Designing an antibody Fv against a DUF5659 domain-containing protein

The target is a DUF5659 domain-containing protein, possibly just one domain of it: MSDHREFYMEREKIDYLLEQGYVIKAVTENLSGAFLEFSYTGSNPEQPEVERLHILHPDSRKYFSTILFQQQKKQEIK

Its site combines helices bearing acidic, hydrophobic and basic patches with nearby strands and a polar loop.

The starting Fv is: VH: QVQLVQSGAEVKKPGASVKVSCKAFGYLSDKGKTHWVRQAPGQGLEWVGWIRLNDGDTNYAQKFQGRVTMTRDTSISTAYMELSRLRSDDTAVYYCAREHHLLGVFFIWGQGTMVTVSS VL: DIQMTQSPSSVSASVGDRVTIACRASESIDTDLNWYQQRPGKAPQLLIYAAIAVKSGVPSRFSGSGSGTDFTLTINSLQPEDFATYYCQQSYSDSRTFGGGTKLEIK

In silico complex, binder last:
């Protein structure tokens, strides 16, 4: 039960950064979970250049992996 | 939290021009394009074009070439779409939407602006 | 331009039904296919992007599949609030092309 809530919260955090124009820059994985680094793509100096999320839920891993793969393909093709 | 707010409804006569605004609230990357999409009453979505806020570059659908001009004012985080030589089949709701600059999808849409062209 | 053909144009179904909506691109768009929901009188809202990524806040009964030219939106266990029009959209090229829409009516 709480497992679904954790996925929903983590996905919401990821989408919030994507909506602002952040891109997933790097992922580090270890026994404590997945650590996502997001880079800001805009020119506003007051916006943090880097945001980090700690992701624990397996479905959240599937979610950001899909996005990361899509980002990489779009960068390579375009 | 992030929001696009458009200017109010417009009523125009054939031959006139209309300029619709789309202001971003909250933080949005200026690398992403602002797209304009229209929807005639009872019809589907039709892409009009985009403008990129950071450099003003534009791309217009062929159908609108020569009649649409998109501009922006980065100091107030606002994009504009101007459509000239209006005719009755330009009657539609005009939406703005912001894309994620790498993913290309429209995460956020404005509320829409009804433009009515009638004599 | 890449043409997007959506079928059916309308569907009538009962609460609890499984509904599928198809979208076909005139050329390969890889996984650059997005789905939007539009409720009457409202702006479209993103449901699914990258063919399969279900946006936060979208109920788990919604799923997407496909790649290349053929894509599907599936709603498992249809609910009354799912009464809306659904659009696919390609984001492969610099332009954007929408499917013609599928109006979902609940019996």
């Amino acid at each position: 039960m709480s497992d679904h809530r954790e996925f929903y919260m983590e996905r919401e955090k990821i989408d919030y950064l994507l909506e602002q124009g952040y891109v997933i820059k790097a992922v580090t994985e270890n026994l404590s979970g997945a650590f996502l680094e997001f880079s800001y793509t805009g020119s506003n100096p007051e916006q943090p250049e880097v945001e980090r999320l700690h992701i624990l839920h397996p479905d959240s891993r599937k979610y950001f992996s899909t996005i990361l793969f899509q980002q990489q393909k779009k960068q390579e093709i375009k | 939290q992030v929001q696009l707010v458009q200017s109010g409804a417009e009523v125009k006569k054939p031959g006139a021009s209309v300029k619709v605004s789309c202001k971003a609230f909250g933080y949005l990357s200026d690398k992403g394009k602002t797209h304009w999409v229209r929807q005639a009453p009872g019809q589907g979505l039709e892409w009009v074009g985009w403008i990129r806020l950071n450099d003003g570059d534009t791309n217009y659908a062929q159908k609108f070439q020569g009649r649409v001009t998109m501009t922006r004012d980065t100091s107030i985080s606002t994009a504009y779409m101007e459509l000239s030589r209006l005719r009755s089949d330009d009657t539609a709701v005009y939406y703005c939407a912001r894309e994620h600059h790498l993913l290309g999808v429209f995460f956020i849409w404005g509320q829409g602006t009804m433009v009515t062209v009638s004599s | 331009d890449i043409q997007m053909t959506q079928s059916p144009s309308s569907v009538s179904a009962s609460v609890g039904d499984r509904v599928t909506i198809a979208c076909r691109a005139s050329e390969s768009i890889d996984t650059d296919l997005n789905w939007y929901q539009q409720r009457p009188g409202k702006a479209p809202q993103l449901l699914i992007y990258a063919a399969i990524a279900v946006k936060s806040g979208v109920p788990s009964r919604f799923s997407g599949s496909g790649s290349g030219t053929d894509f599907t939106l599936t709603i498992n266990s249809l609910q009354p609030e799912d009464f809306a029009t659904y659009y696919c959209q390609q984001s492969y090229s610099d332009s954007r092309t929408f499917g013609g829409g599928t109006k979902l009516e609940i019996k």

Structures and binding outcomes here all come from a model's predictions, with nothing measured. Numbering is sequential along each chain; binder residues carry VH or VL, and unlabelled residues are the target's. Each candidate modifies the baseline, the best design so far.

What happens with VH H101V and VH L102M, where the histidine touches T41 and the leucine touches V23, Q71 and Q75?

Result: The candidate underperforms in silico. The valine lies against L18 and E19 and the methionine against I67 and Q71, suggesting an unfavorable shift of CDR-H3.

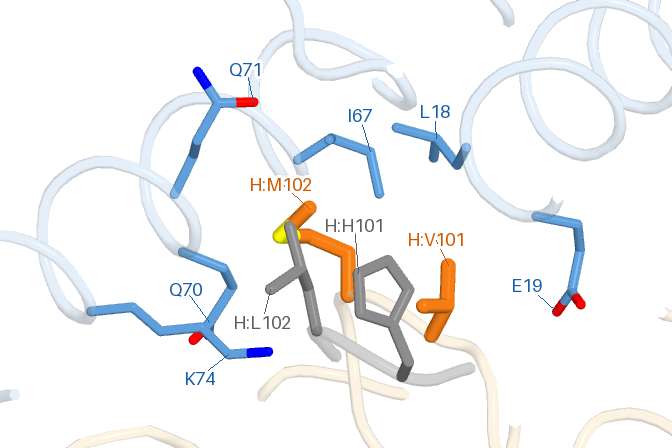
VH H101V and VH L102M near L18, E19, I67 and Q71, with old side chains gray, new ones orange and target residues blue. The close-ups each come from a single predicted structure, whose polar contacts are dashed; the text follows the consensus of the predictions, so the two can differ.

VH D57 has no steady target contact, while VL K55 forms a salt bridge with E19. What do VH D57E and VL K55R do?

Result: This pair also underperforms in silico. Arginine keeps the bridge, so losses elsewhere, including a backbone hydrogen bond to Q20, may be responsible.

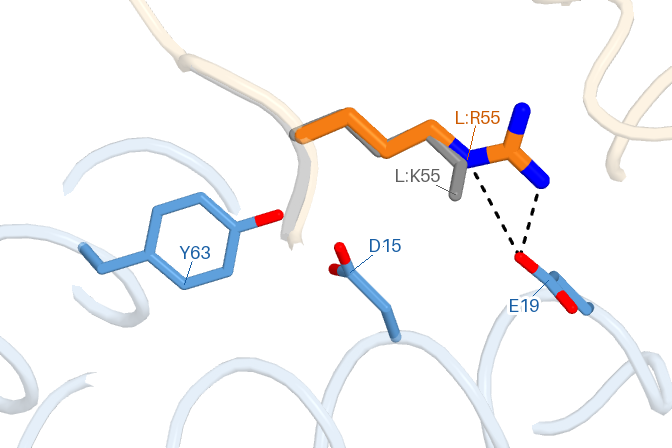
VL K55R near D15, E19 and Y63.

What about VH L102M, beside V23, Q71 and Q75, with VL D30E and VL S91D, where the aspartate pairs with K73 and the serine backbone bonds to K74?

Result: The trio outperforms in silico and becomes the baseline. VL D91 adds a salt bridge to K74, VL E30 and VL D32 both pair with K73, and methionine retains V23 and Q75. Fuller charge pairing plausibly helps, though no substitution is isolated.

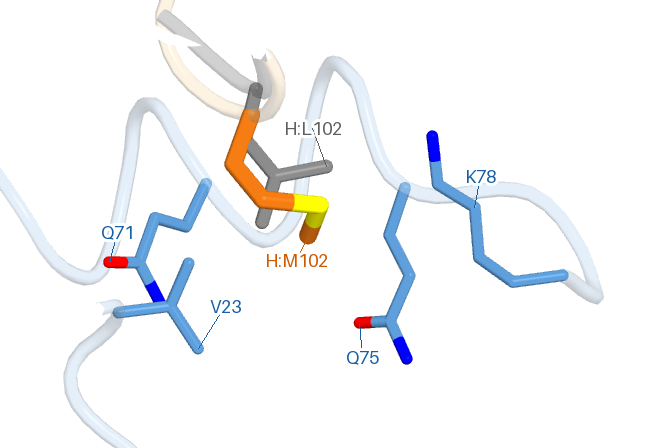
VH L102M near V23, Q71 and Q75.

VH H100 touches L18 and bonds to the Y22 backbone, VH M102 meets V23 and Q75, and VL K55 pairs with E19. How do VH H100N, VH M102E and VL K55R fare?

Result: They underperform heavily in silico, and the Fv cannot be placed reliably. Polar or charged groups may be costly beside hydrophobic L18 and V23.

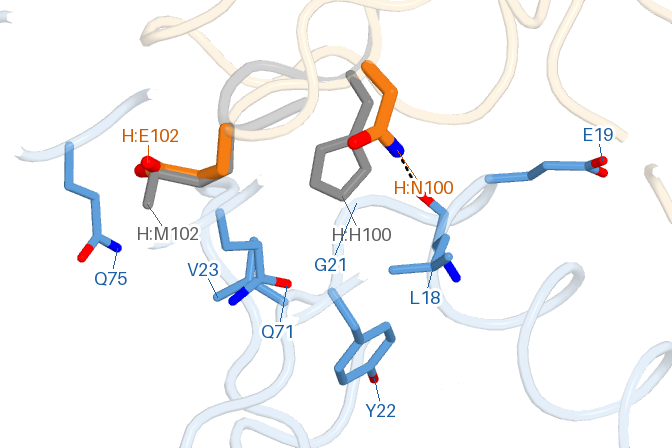
VH H100N and VH M102E, with L18, Y22, V23 and Q75.

VH L28 rests on Q20, and VH N54 has no lasting target partner. What follows from VH L28G and VH N54S?

Result: The candidate ties in silico, and the baseline stays. Glycine only grazes Q20 and Y40, suggesting that the leucine side chain is dispensable.

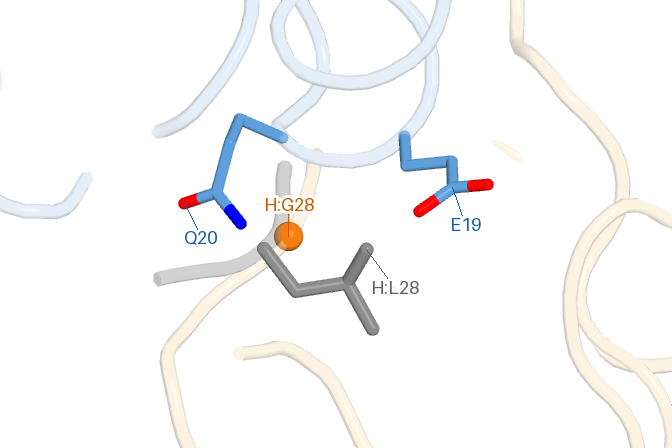
VH L28G near E19 and Q20.

What if VH L28G, beside Q20, comes instead with VH H101V, replacing a histidine now hydrogen-bonded to T41?

Result: This pairing outperforms in silico and is carried forward. The glycine backbone bonds to Q20 and Y40, while valine stays against T41. Each substitution has appeared before without a gain, so the benefit seems to depend on context.

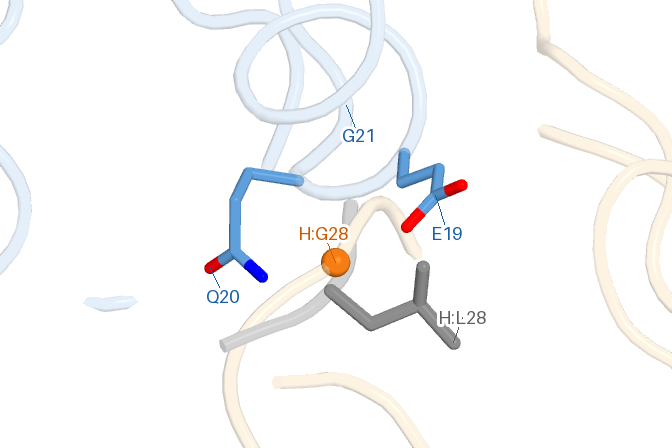
VH L28G near E19, Q20 and G21.

VL A53 touches Y63, and VL K55 pairs with E19. Do VL A53L and VL K55R change anything?

Result: In silico the candidate draws level and is not kept. Leucine additionally reaches T66 and I67, but VL Y49 loses I67, perhaps cancelling the gain.

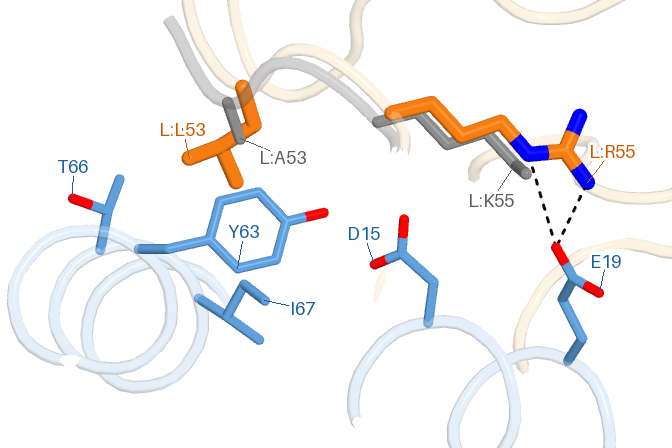
VL A53L and VL K55R near E19, Y63, T66 and I67.

What comes of VH N54S and VL S95R, at positions without steady target contact?

Result: The candidate roughly matches the baseline in silico and is set aside. Neither new residue engages the target, which probably explains the tie.

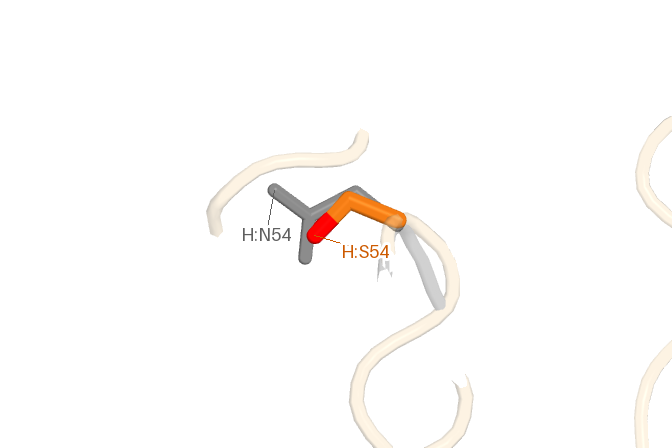
VH N54S, with no target residue close enough to draw.

VH Y27 touches Q20, N44 and Q47; VL S56 nestles against R11 and E12 and hydrogen-bonds to D15. How does the site take VH Y27H and VL S56Y?

Result: The pair underperforms by a wide margin in silico. Histidine bonds to N44, and tyrosine reaches Y8 and bonds to E12. Losing serine's side-chain bond to D15 may matter, but the contacts do not clearly explain so large a drop.

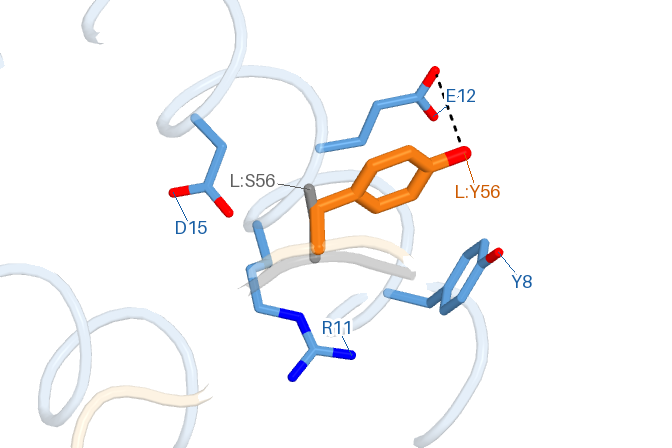
VL S56Y near Y8, R11, E12 and D15.

VL E30 leans on and pairs with K73, while VL A53 touches Y63. What about VL E30D with VL A53E?

Result: In silico, this greatly underperforms. The K73 bridge survives and VL E53 bonds to T66, but VL I52 loses T66 and VL T31 loses K73. A charge against Y63 may be costly, as may the shorter reach of VL D30.

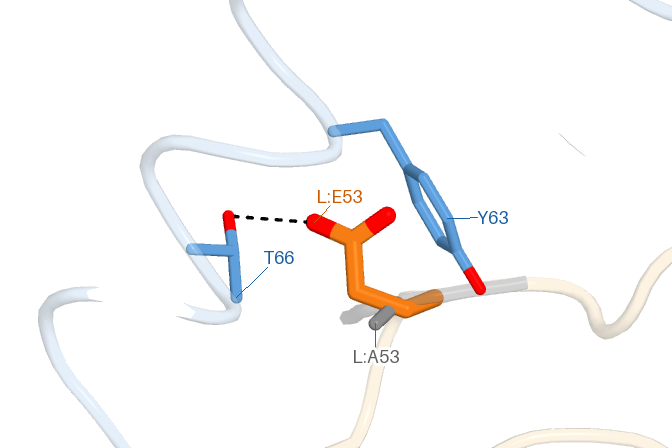
VL A53E near Y63 and T66.

VH H100 still contacts L18 and the Y22 backbone, and VL K55 still pairs with E19. Where do VH H100L and VL K55R lead?

Result: The candidate outperforms in silico and becomes the baseline. Leucine gives up the Y22 bond but covers L18 and E19, and VH V101 gains V23. Arginine keeps the same bridge and has accompanied no earlier gain, so hydrophobic packing is the likelier, though unproven, cause.

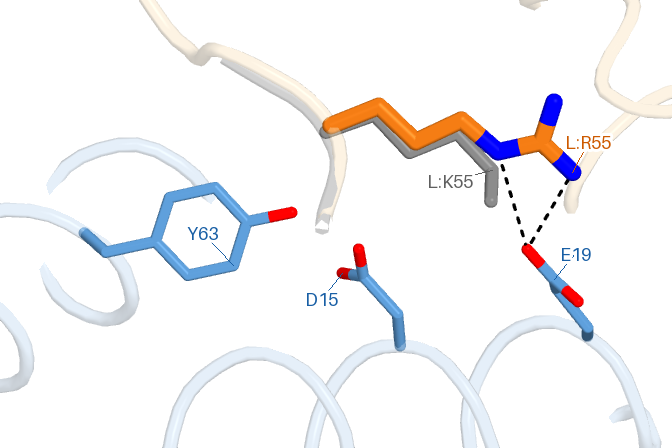
VL K55R beside D15, E19 and Y63.

VL D91 holds K74 through both charge and backbone, and VL Y92 brushes it. What is the effect of VL D91T and VL Y92E?

Result: They underperform sharply in silico. Threonine disengages, glutamate only skims K73, and K74 also loses VL D32 while lying near the positive VL R96. That lysine probably needs its acidic partners.

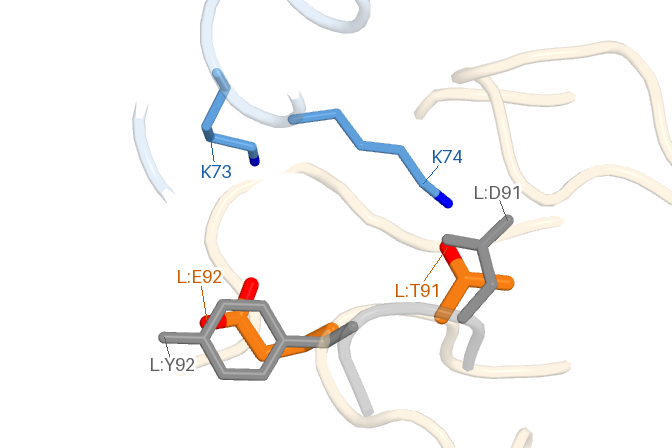
VL D91T and VL Y92E near K73 and K74.

VH K31 bonds to the T41 backbone, VH L100 covers L18 and E19, and VH L103 spans L18, I67, Q70 and Q71. How do VH K31L, VH L100Y and VH L103I compare?

Result: The trio falls far below the baseline in silico. Tyrosine keeps both neighbors, but isoleucine retains only L18, and VH L31 meets G42 as bonds to Y40 and T41 disappear. Isoleucine's earlier branching and a loosened CDR-H1 could both contribute.

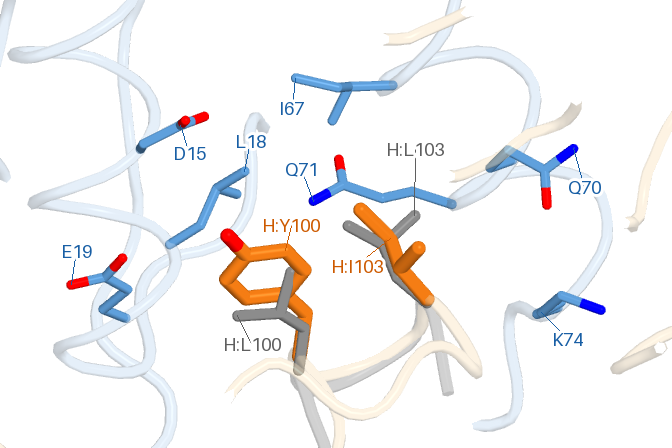
VH L100Y and VH L103I near L18, E19, I67, Q70 and Q71.

VH S29, VL Y49 and VL S56 hydrogen-bond to T41, Y63 and D15, respectively. What happens with VH S29K, VL Y49R and VL S56D?

Result: This candidate underperforms severely in silico. Arginine bonds to Y63 and Q70, but lysine loses the T41 bonds and aspartate sits near negative E12. Lost bonds and repulsion are both plausible causes.

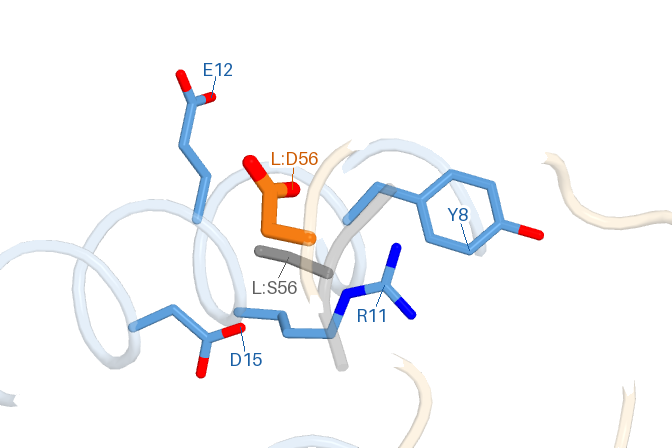
VL S56D near R11, E12 and D15.

VH M102 touches V23, Q71 and Q75, and VH L103 sits among L18, I67, Q70 and Q71. What do VH M102L and VH L103E bring?

Result: The pair strongly underperforms in silico, leaving no dependable model of the complex. The starting design accommodates VH L102, so a charge beside L18 and I67 is the likelier problem.

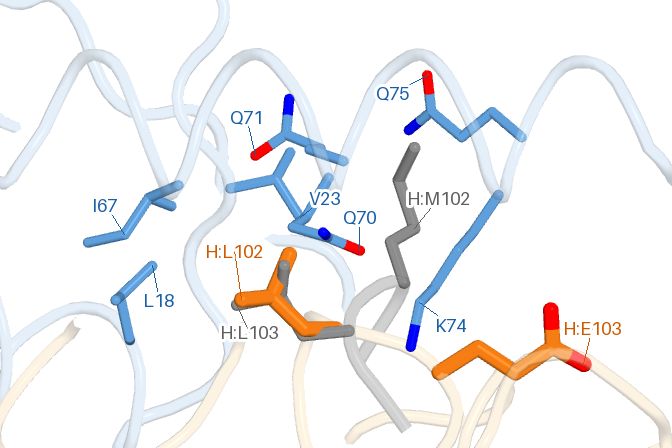
VH M102L and VH L103E, with L18, V23, I67 and Q71.

The best design carries VH L28G, VH H100L, VH H101V, VH L102M, VL D30E, VL K55R and VL S91D. It far outperforms the start in silico, with a confidently predicted interface: VH: QVQLVQSGAEVKKPGASVKVSCKAFGYGSDKGKTHWVRQAPGQGLEWVGWIRLNDGDTNYAQKFQGRVTMTRDTSISTAYMELSRLRSDDTAVYYCARELVMLGVFFIWGQGTMVTVSS VL: DIQMTQSPSSVSASVGDRVTIACRASESIETDLNWYQQRPGKAPQLLIYAAIAVRSGVPSRFSGSGSGTDFTLTINSLQPEDFATYYCQQDYSDSRTFGGGTKLEIK

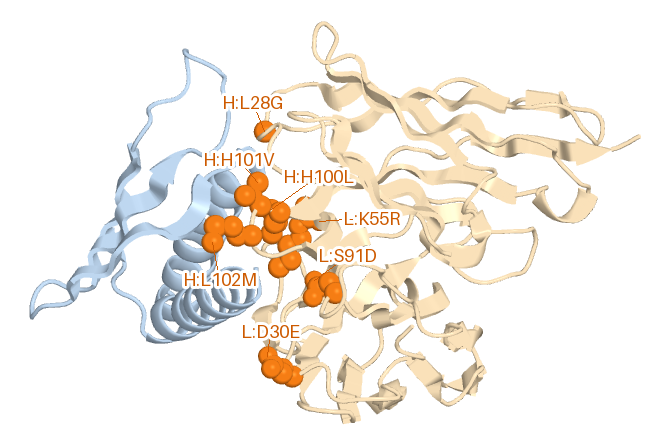
The final complex, with the target pale blue, the binder pale orange and substituted side chains as orange spheres.

The predictions favor a hydrophobic CDR-H3, with VH L100, VH V101, VH M102 and VH L103 covering L18, V23 and I67. Around it, they favor acids at VL 30, VL 32 and VL 91 for K73 and K74, a base at VL 55 for E19, and small hydrogen-bonding side chains at VH 29 and VL 56 for T41 and D15. Although the substitutions come in groups, the results argue against putting acids in the hydrophobic center, replacing either serine with something bulky or charged, adding a charge at VL 53, or stripping K74 of its acidic partners.